How can a small protein cover exposed nonpolar side chains while also satisfying the charged and amide groups scattered among them? That is the problem posed by this site, a surface of helices and loops on bacterial 3-ketoacyl-acyl carrier protein reductase. The binder is a 92-residue minibinder. All structures and binding effects here are computed, not measured.

Target sequence: MEFNLRERTALIVGPFTSTVQSLVMGLTQMGSDCVLLDFDNSASQRFCNQINDAREINPKFGRALGIKSPMKTAEDIKDAVGSAAHAFGSVDLFIDAQAYNKPNRYKIGDSIDYLDDEIQHNFKASVMLTHAVLNFLKNRKRGRILYLLNEVYPDPILAGSRGALVPFAQSLSKQVAEHNITVNVLKLGLTEEFILAMHPEAKSIKEAVENLKVKEPHLRITEPEKITNTVTYLVSQFGAAVNGQVISLS

Starting binder: GIDYAEVFEKLAKVPAGGLAAALRAALQEVLDDGDQSFLGRSAILFLEHLLELAEKMGPSELEPVRKKAKKAAKSMKMAKEIFDPEPRYAWQ

Backbone model:
Amino acid sequence: MEFNLRERTALIVGPFTSTVQSLVMGLTQMGSDCVLLDFDNSASQRFCNQINDAREINPKFGRALGIKSPMKTAEDIKDAVGSAAHAFGSVDLFIDAQAYNKPNRYKIGDSIDYLDDEIQHNFKASVMLTHAVLNFLKNRKRGRILYLLNEVYPDPILAGSRGALVPFAQSLSKQVAEHNITVNVLKLGLTEEFILAMHPEAKSIKEAVENLKVKEPHLRITEPEKITNTVTYLVSQFGAAVNGQVISLS
Amino acid sequence: GIDYAEVFEKLAKVPAGGLAAALRAALQEVLDDGDQSFLGRSAILFLEHLLELAEKMGPSELEPVRKKAKKAAKSMKMAKEIFDPEPRYAWQ
Repeated sequence: MEFNLRERTALIVGPFTSTVQSLVMGLTQMGSDCVLLDFDNSASQRFCNQINDAREINPKFGRALGIKSPMKTAEDIKDAVGSAAHAFGSVDLFIDAQAYNKPNRYKIGDSIDYLDDEIQHNFKASVMLTHAVLNFLKNRKRGRILYLLNEVYPDPILAGSRGALVPFAQSLSKQVAEHNITVNVLKLGLTEEFILAMHPEAKSIKEAVENLKVKEPHLRITEPEKITNTVTYLVSQFGAAVNGQVISLS
Repeated sequence: GIDYAEVFEKLAKVPAGGLAAALRAALQEVLDDGDQSFLGRSAILFLEHLLELAEKMGPSELEPVRKKAKKAAKSMKMAKEIFDPEPRYAWQ
């Protein structure tokens, strides 16, 4: 059994962050094609072009493509997944990085008129994406589903709605195991993009980290490379025995 | 640590007669260093491929390999910015 991701296509859904950039570089260096899906693809497509340029040096590297979708309806999501599958001919790896880095929004006494939108973004979109992707994964008998969550969500609406993916993933993992599909949850530690989200006054990650260091000098940042190393193992052939698990990186 | 962009910049300047030997030496140095990071693994993957090409093409036709070494130096600079940004704080 050879450790690489050749002839695989990864669909990665979520904001264009240093974590997602690291995942794409790691997966493509191992031979996987990658499709990045978010509301916007201008910065992500420029990054994908740079990833594709590395193939001029080593043609064994995978390709990358950025696509965009509003992901507001089941039809939006079905169309986006179809586009991802057609980009490189398949989907084998589904990595859901939505909402893992969102800041605290909830305040006692404030309106929660945004509740339905939060549940849509944090949970329902992931369920709809998973439903659409399963048709492609089921037939290939080698699928990998991975949900990326934050270790801690200080916002109770975010904690509840995004956290619902844990029991969802555990239940789904049992249903799809007969199709040689694994379903796991990876709880990320304190990431650079989460720190930046908690400090909107900061002009850079460097400034945000300095602000946090003053308040919480013992905190450790989870490096994107550490996340990527764990993800590439879990989605590889060597991760086949890991199913229905919730794994924390902090 | 090894400055991987500098390694490839130097390789791009090696004359054709010595390029395969220089590639083998660079690959061995990176392997001996044991850097398990994405930067180190990326450098190994580029060096292995360039060495494979250099051995196939023979010493008189190595300009395409030298051009790829230049591109690898650029790619290593980009990868360093993504995977190993310059530290600003001594809090770990």

The starting binder meets the target mainly through its third and fourth helices. Each variant is compared with the baseline, the best design so far.

## Variant 1: L45W

Q: Is L45W predicted to be a help, a hindrance, or neither for binding?

A: Neither, really. Leucine on binder helix 3 rests against target F61, and so does tryptophan. The pose shifts, trading some contacts elsewhere for others, and the larger side chain brings no apparent advantage. The baseline keeps leucine.

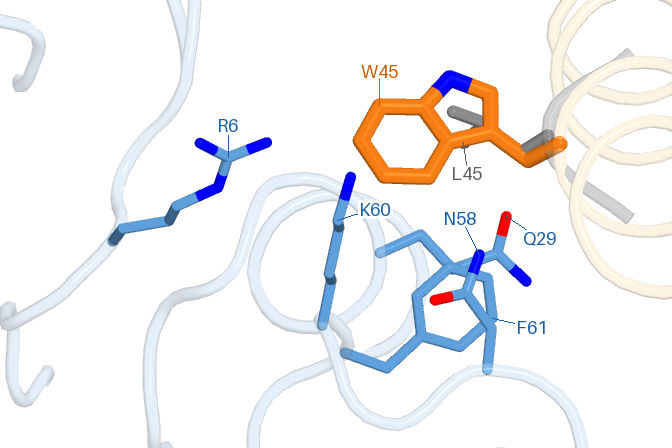
L45W near target Q29, N58 and F61, with the old side chain gray, the new one orange and target residues blue. In every panel, a dashed line is a polar contact in that particular model; the text follows the consensus of the predictions, so the two can differ.

## Variant 2: H49E

Q: What verdict does the prediction give H49E?

A: Unfavourable; predicted binding goes down. Histidine on binder helix 3 hydrogen-bonds to the backbone of target I57 and lies against N58 and P59. The glutamate variant cannot be placed reliably, perhaps because a carboxylate is a poor substitute for a ring here.

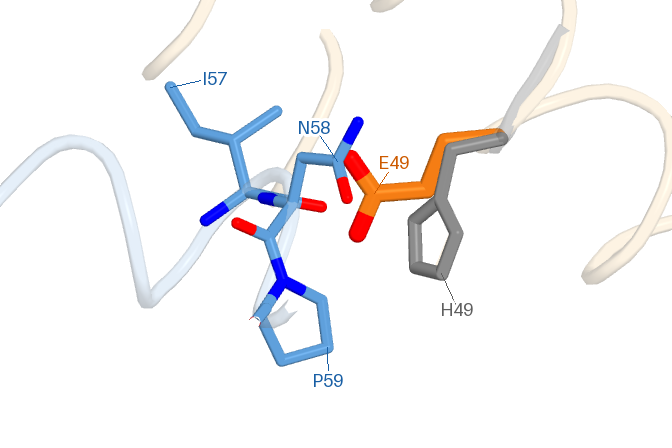
H49E laid onto the baseline pose, beside target I57, N58 and P59.

## Variant 3: R41L

Q: Does the R41L variant lose predicted affinity?

A: Yes, predicted affinity is lost. Arginine on binder helix 3 hydrogen-bonds to target N229, which a leucine side chain cannot do. That may explain the loss, though there is no dependable pose to inspect.

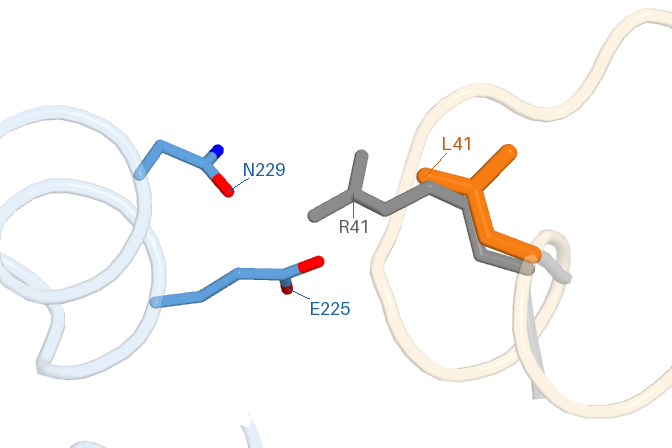
R41L laid onto the baseline pose, near target E225 and N229.

## Variant 4: H49Y

Q: Would H49Y be expected to bind better or worse than the baseline?

A: Better, by prediction. Tyrosine gives up histidine's hydrogen bond to the target backbone but lies against I57 as well as N58 and P59. A broader ring probably covers this stretch more fully. Binder F38 also exchanges contact with target T228 for Q29. H49Y is carried forward.

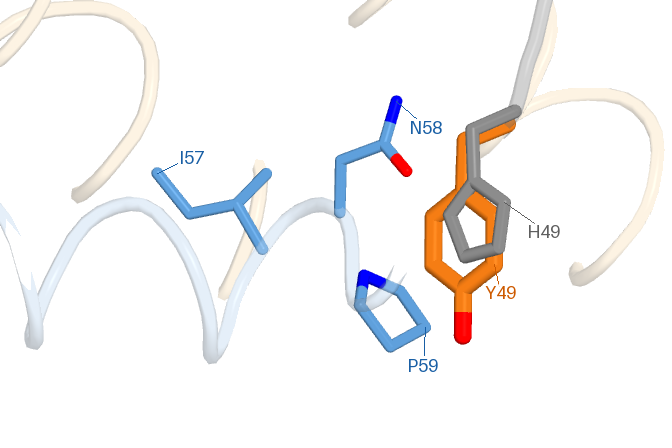
H49Y beside target I57, N58 and P59.

## Variant 5: F46Y

Q: Is F46Y predicted to strengthen or weaken binding?

A: Predicted to weaken it greatly. Phenylalanine on binder helix 3 sits against target I57 and F61, and no reliable pose emerges with tyrosine. The only addition is a hydroxyl, which may be costly to bury among these nonpolar neighbours.

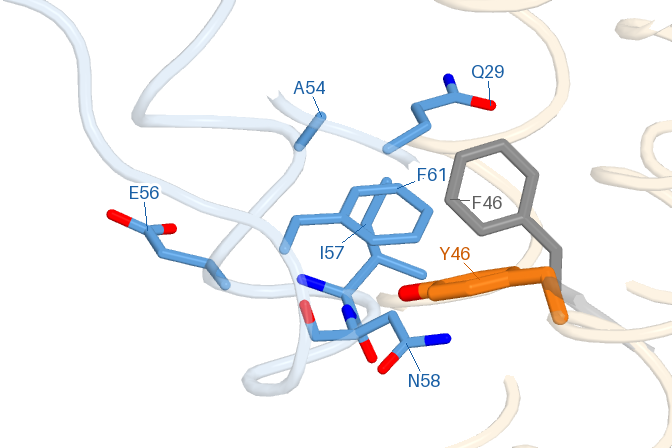
F46Y laid onto the baseline pose, among target A54, I57, N58 and F61.

## Variant 6: Y89R

Q: Is Y89R a help, a hindrance, or neither for modelled binding?

A: A major hindrance. In the baseline, tyrosine on binder helix 5 hydrogen-bonds to target E192 and rests against E192, I221 and E223. Arginine might seem suited to the acidic neighbours, yet the variant's placement is uncertain. Charge apparently cannot replace the ring and its hydroxyl.

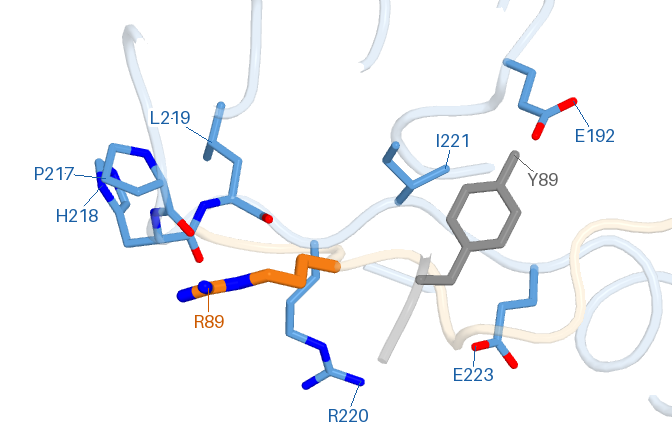
Y89R laid onto the baseline pose, near target E192, I221 and E223.

## Variant 7: K68W

Q: What is the computed verdict on K68W?

A: Unfavourable; predicted binding drops sharply. Lysine on binder helix 4 donates a hydrogen bond to the backbone of target E56 and runs alongside I57. Tryptophan leaves the pose unresolved, and may be too bulky and rigid to do both jobs.

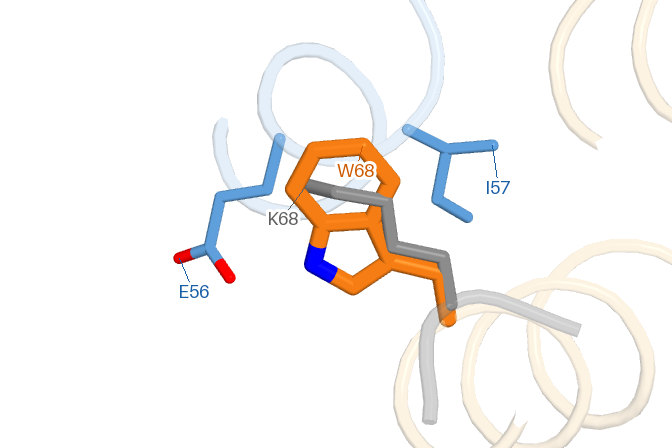
K68W with target E56 and I57.

## Variant 8: Y89N

Q: Is Y89N expected to lose affinity?

A: Yes, a great deal is predicted to be lost, and the binder has no trustworthy placement. Asparagine can form hydrogen bonds, but is probably too short to reach target E192 while covering I221. Like the arginine variant, it suggests that tyrosine's shape matters.

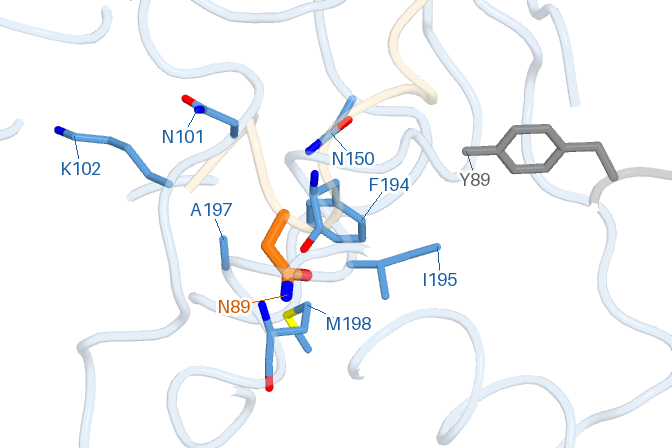
Y89N laid onto the baseline pose, with target residues including F194, I195 and M198.

## Variant 9: R41A

Q: Would R41A bind better or worse than the baseline in the model?

A: Far worse. Alanine removes both the positive charge and the group that hydrogen-bonds to target N229, and no clear pose results. Since leucine also lost ground, neither a small nor a larger nonpolar side chain seems suitable.

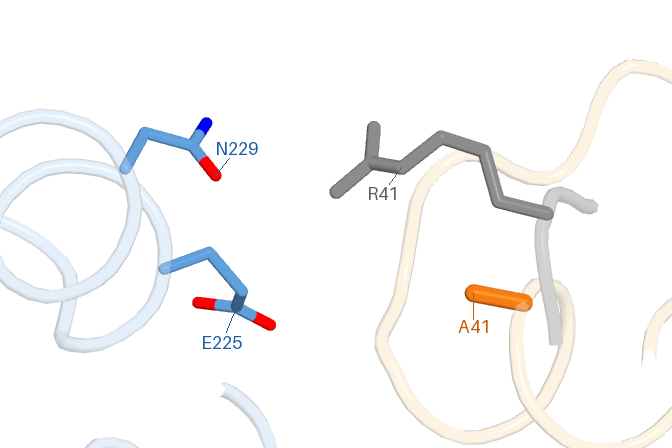
R41A with target E225 and N229.

## Variant 10: Y49F

Q: Is Y49F predicted to strengthen or weaken binding?

A: Predicted to weaken it. Phenylalanine still touches target I57, N58 and P59, but the pose shifts. Among other changes, binder M78 and A79 leave target M25, while binder E52 gains a salt bridge to target K60. The hydroxyl seems useful, although the local contacts do not show why.

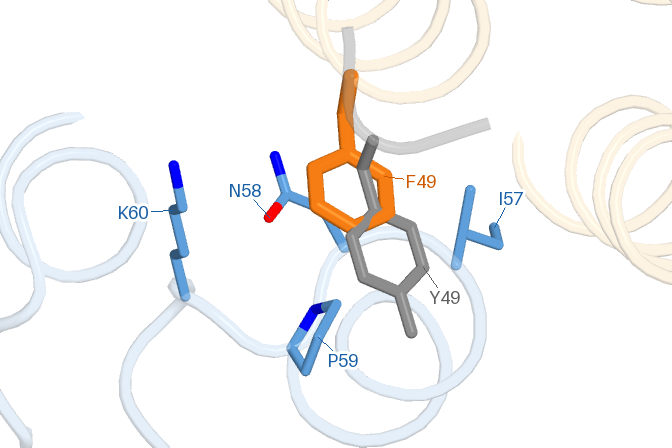
Y49F beside target I57, N58, P59 and K60.

## Variant 11: F83V

Q: Does F83V help predicted binding, hinder it, or neither?

A: It hinders it. Phenylalanine on binder helix 4 contacts target S22, M25 and E225. Valine makes no lasting contact, and the binder adopts a different pose. The short, branched side chain probably cannot fill the space the ring occupied.

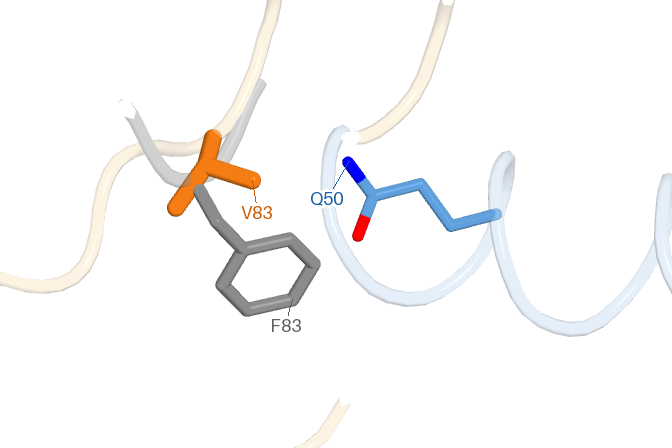
F83V near target Q50, with the old binder laid onto the new pose.

## Variant 12: D33S

Q: What verdict does the model give D33S?

A: Unfavourable; predicted binding falls steeply. Aspartate on binder helix 2 has no consistent contact with the target, yet the serine variant cannot be positioned with confidence. The interface contacts do not explain this result.

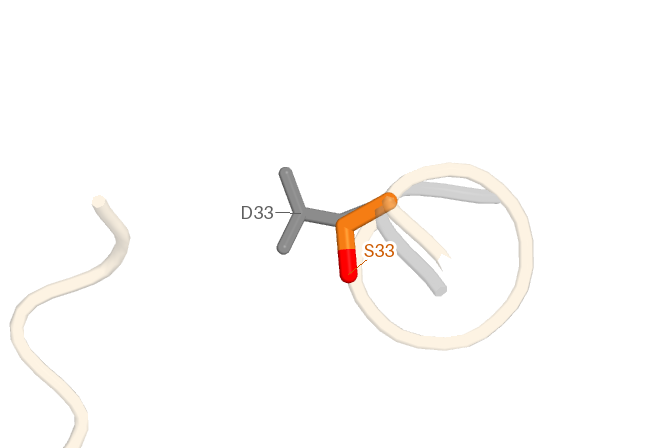
D33S laid onto the baseline pose, with no target residue close enough to draw.

## Variant 13: R41E

Q: Does the R41E variant lose computed affinity?

A: Yes, by a wide margin, and its pose is uncertain. Glutamate cannot donate arginine's hydrogen bond to target N229 and may be repelled by nearby target E225. All three replacements point toward a preference for a long, positively charged donor.

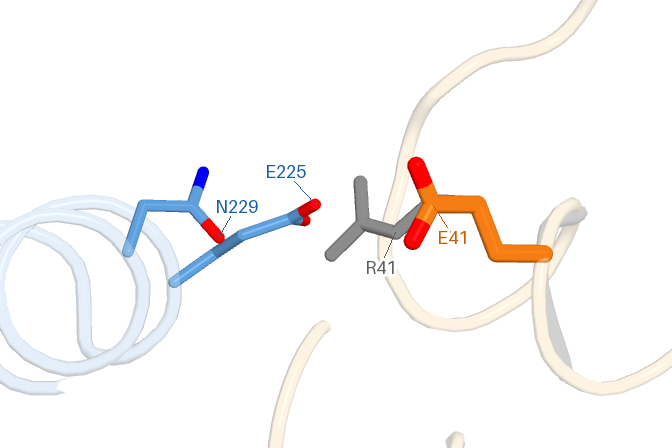
R41E laid onto the baseline pose, near target E225 and N229.

## Variant 14: W91Y

Q: Would W91Y be expected to bind better or worse than the baseline?

A: Far worse, by prediction. Tryptophan in the binder's final loop lies against target K213 and I221 and hydrogen-bonds to the backbone of L219. Tyrosine yields no convincing pose, so its smaller ring may be unable to span these partners.

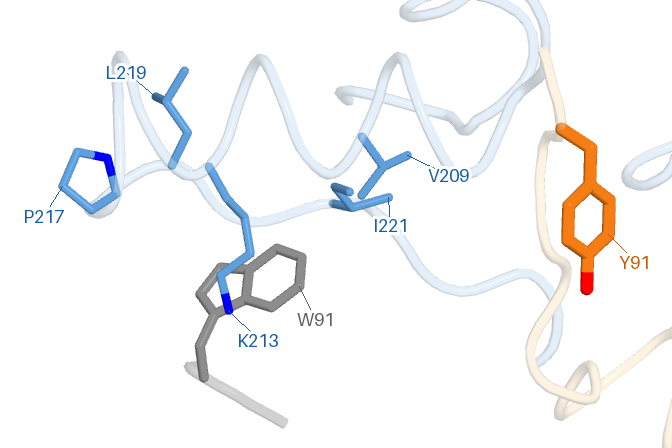
W91Y laid onto the baseline pose, near target V209, K213, L219 and I221.

## Variant 15: S75F

Q: Is S75F predicted to strengthen or weaken binding?

A: Predicted to strengthen it greatly. Serine on binder helix 4 only grazes target A54 and I57, whereas phenylalanine presses against both and against D53. The ring probably fills an underused space and buries nonpolar surface.

The pose shifts too. Binder F38 gains a backbone hydrogen bond to target Q29, binder I82 leaves target Q21 and S22, and binder R41 loses its bond to target N229. That bond alone may therefore not explain arginine's value. S75F joins H49Y in the baseline.

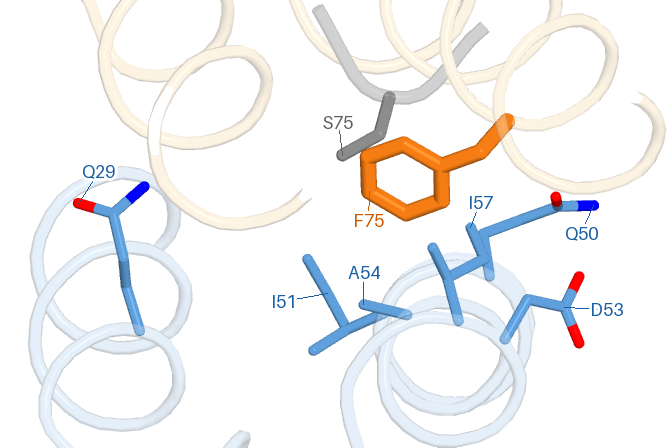
S75F among target D53, A54 and I57.

## Variant 16: M78W

Q: Is M78W predicted to be a help, a hindrance, or neither for binding?

A: A help. Methionine on binder helix 4 touches target Q50, while tryptophan also reaches F47 and I51. Its broad indole ring plausibly covers more of this helix's nonpolar face. As the pose shifts, binder F83 picks up target Q21 and F47, binder F38 picks up target S22, and binder I82 leaves target F47. M78W is kept.

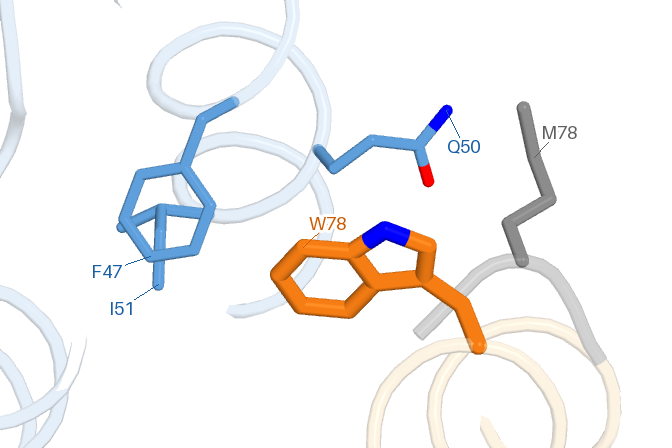
M78W beside target F47, Q50 and I51.

## What this target wants

The best design overall combines the mutations H49Y, S75F and M78W, and is predicted to bind far better than the start, with a confidently modelled interface.

Final binder: GIDYAEVFEKLAKVPAGGLAAALRAALQEVLDDGDQSFLGRSAILFLEYLLELAEKMGPSELEPVRKKAKKAAKFMKWAKEIFDPEPRYAWQ

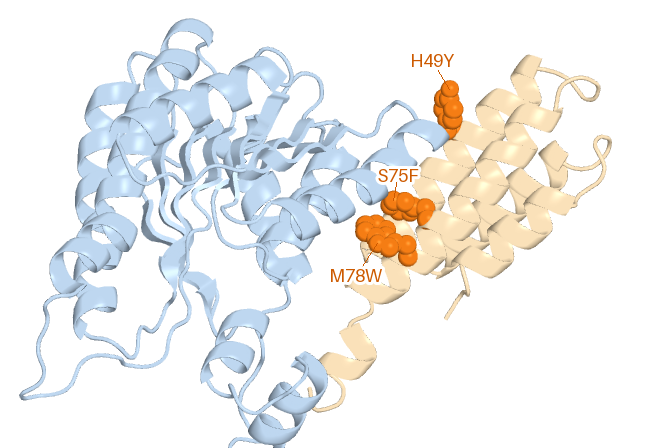
The final complex, with the target pale blue, the binder pale orange and side chains that differ from the start as orange spheres.

The predictions favour aromatic side chains across the target surface around M25 and from F47 to F61. On binder helix 3, that means phenylalanine at 46 against target I57 and F61, and tyrosine at 49 over target I57 to P59. On helix 4, it means phenylalanine at 75, which ends up against target M25 and A54, tryptophan at 78 against target F47 and I51, and phenylalanine at 83 beside target M25. Binder F38 also makes broad contact, though it is never varied.

Around these rings, the predictions favour side chains with reach and hydrogen-bonding ability. Binder R41 bonds to target N229 again in the final complex, binder K68 to the backbone of target E56, and binder Y89 to target E192. Binder W91 supplies a large ring against target K213 and I221.

The predictions discourage shrinking the rings at binder positions 83 and 91, adding a hydroxyl at 46, and removing the hydroxyl or introducing an acid at 49. They also favour leaving binder R41, K68 and Y89 alone, along with D33 despite its lack of steady contact. Extra bulk appears to pay where it reaches more target surface, as at 75 and 78, but brings no predicted gain at 45.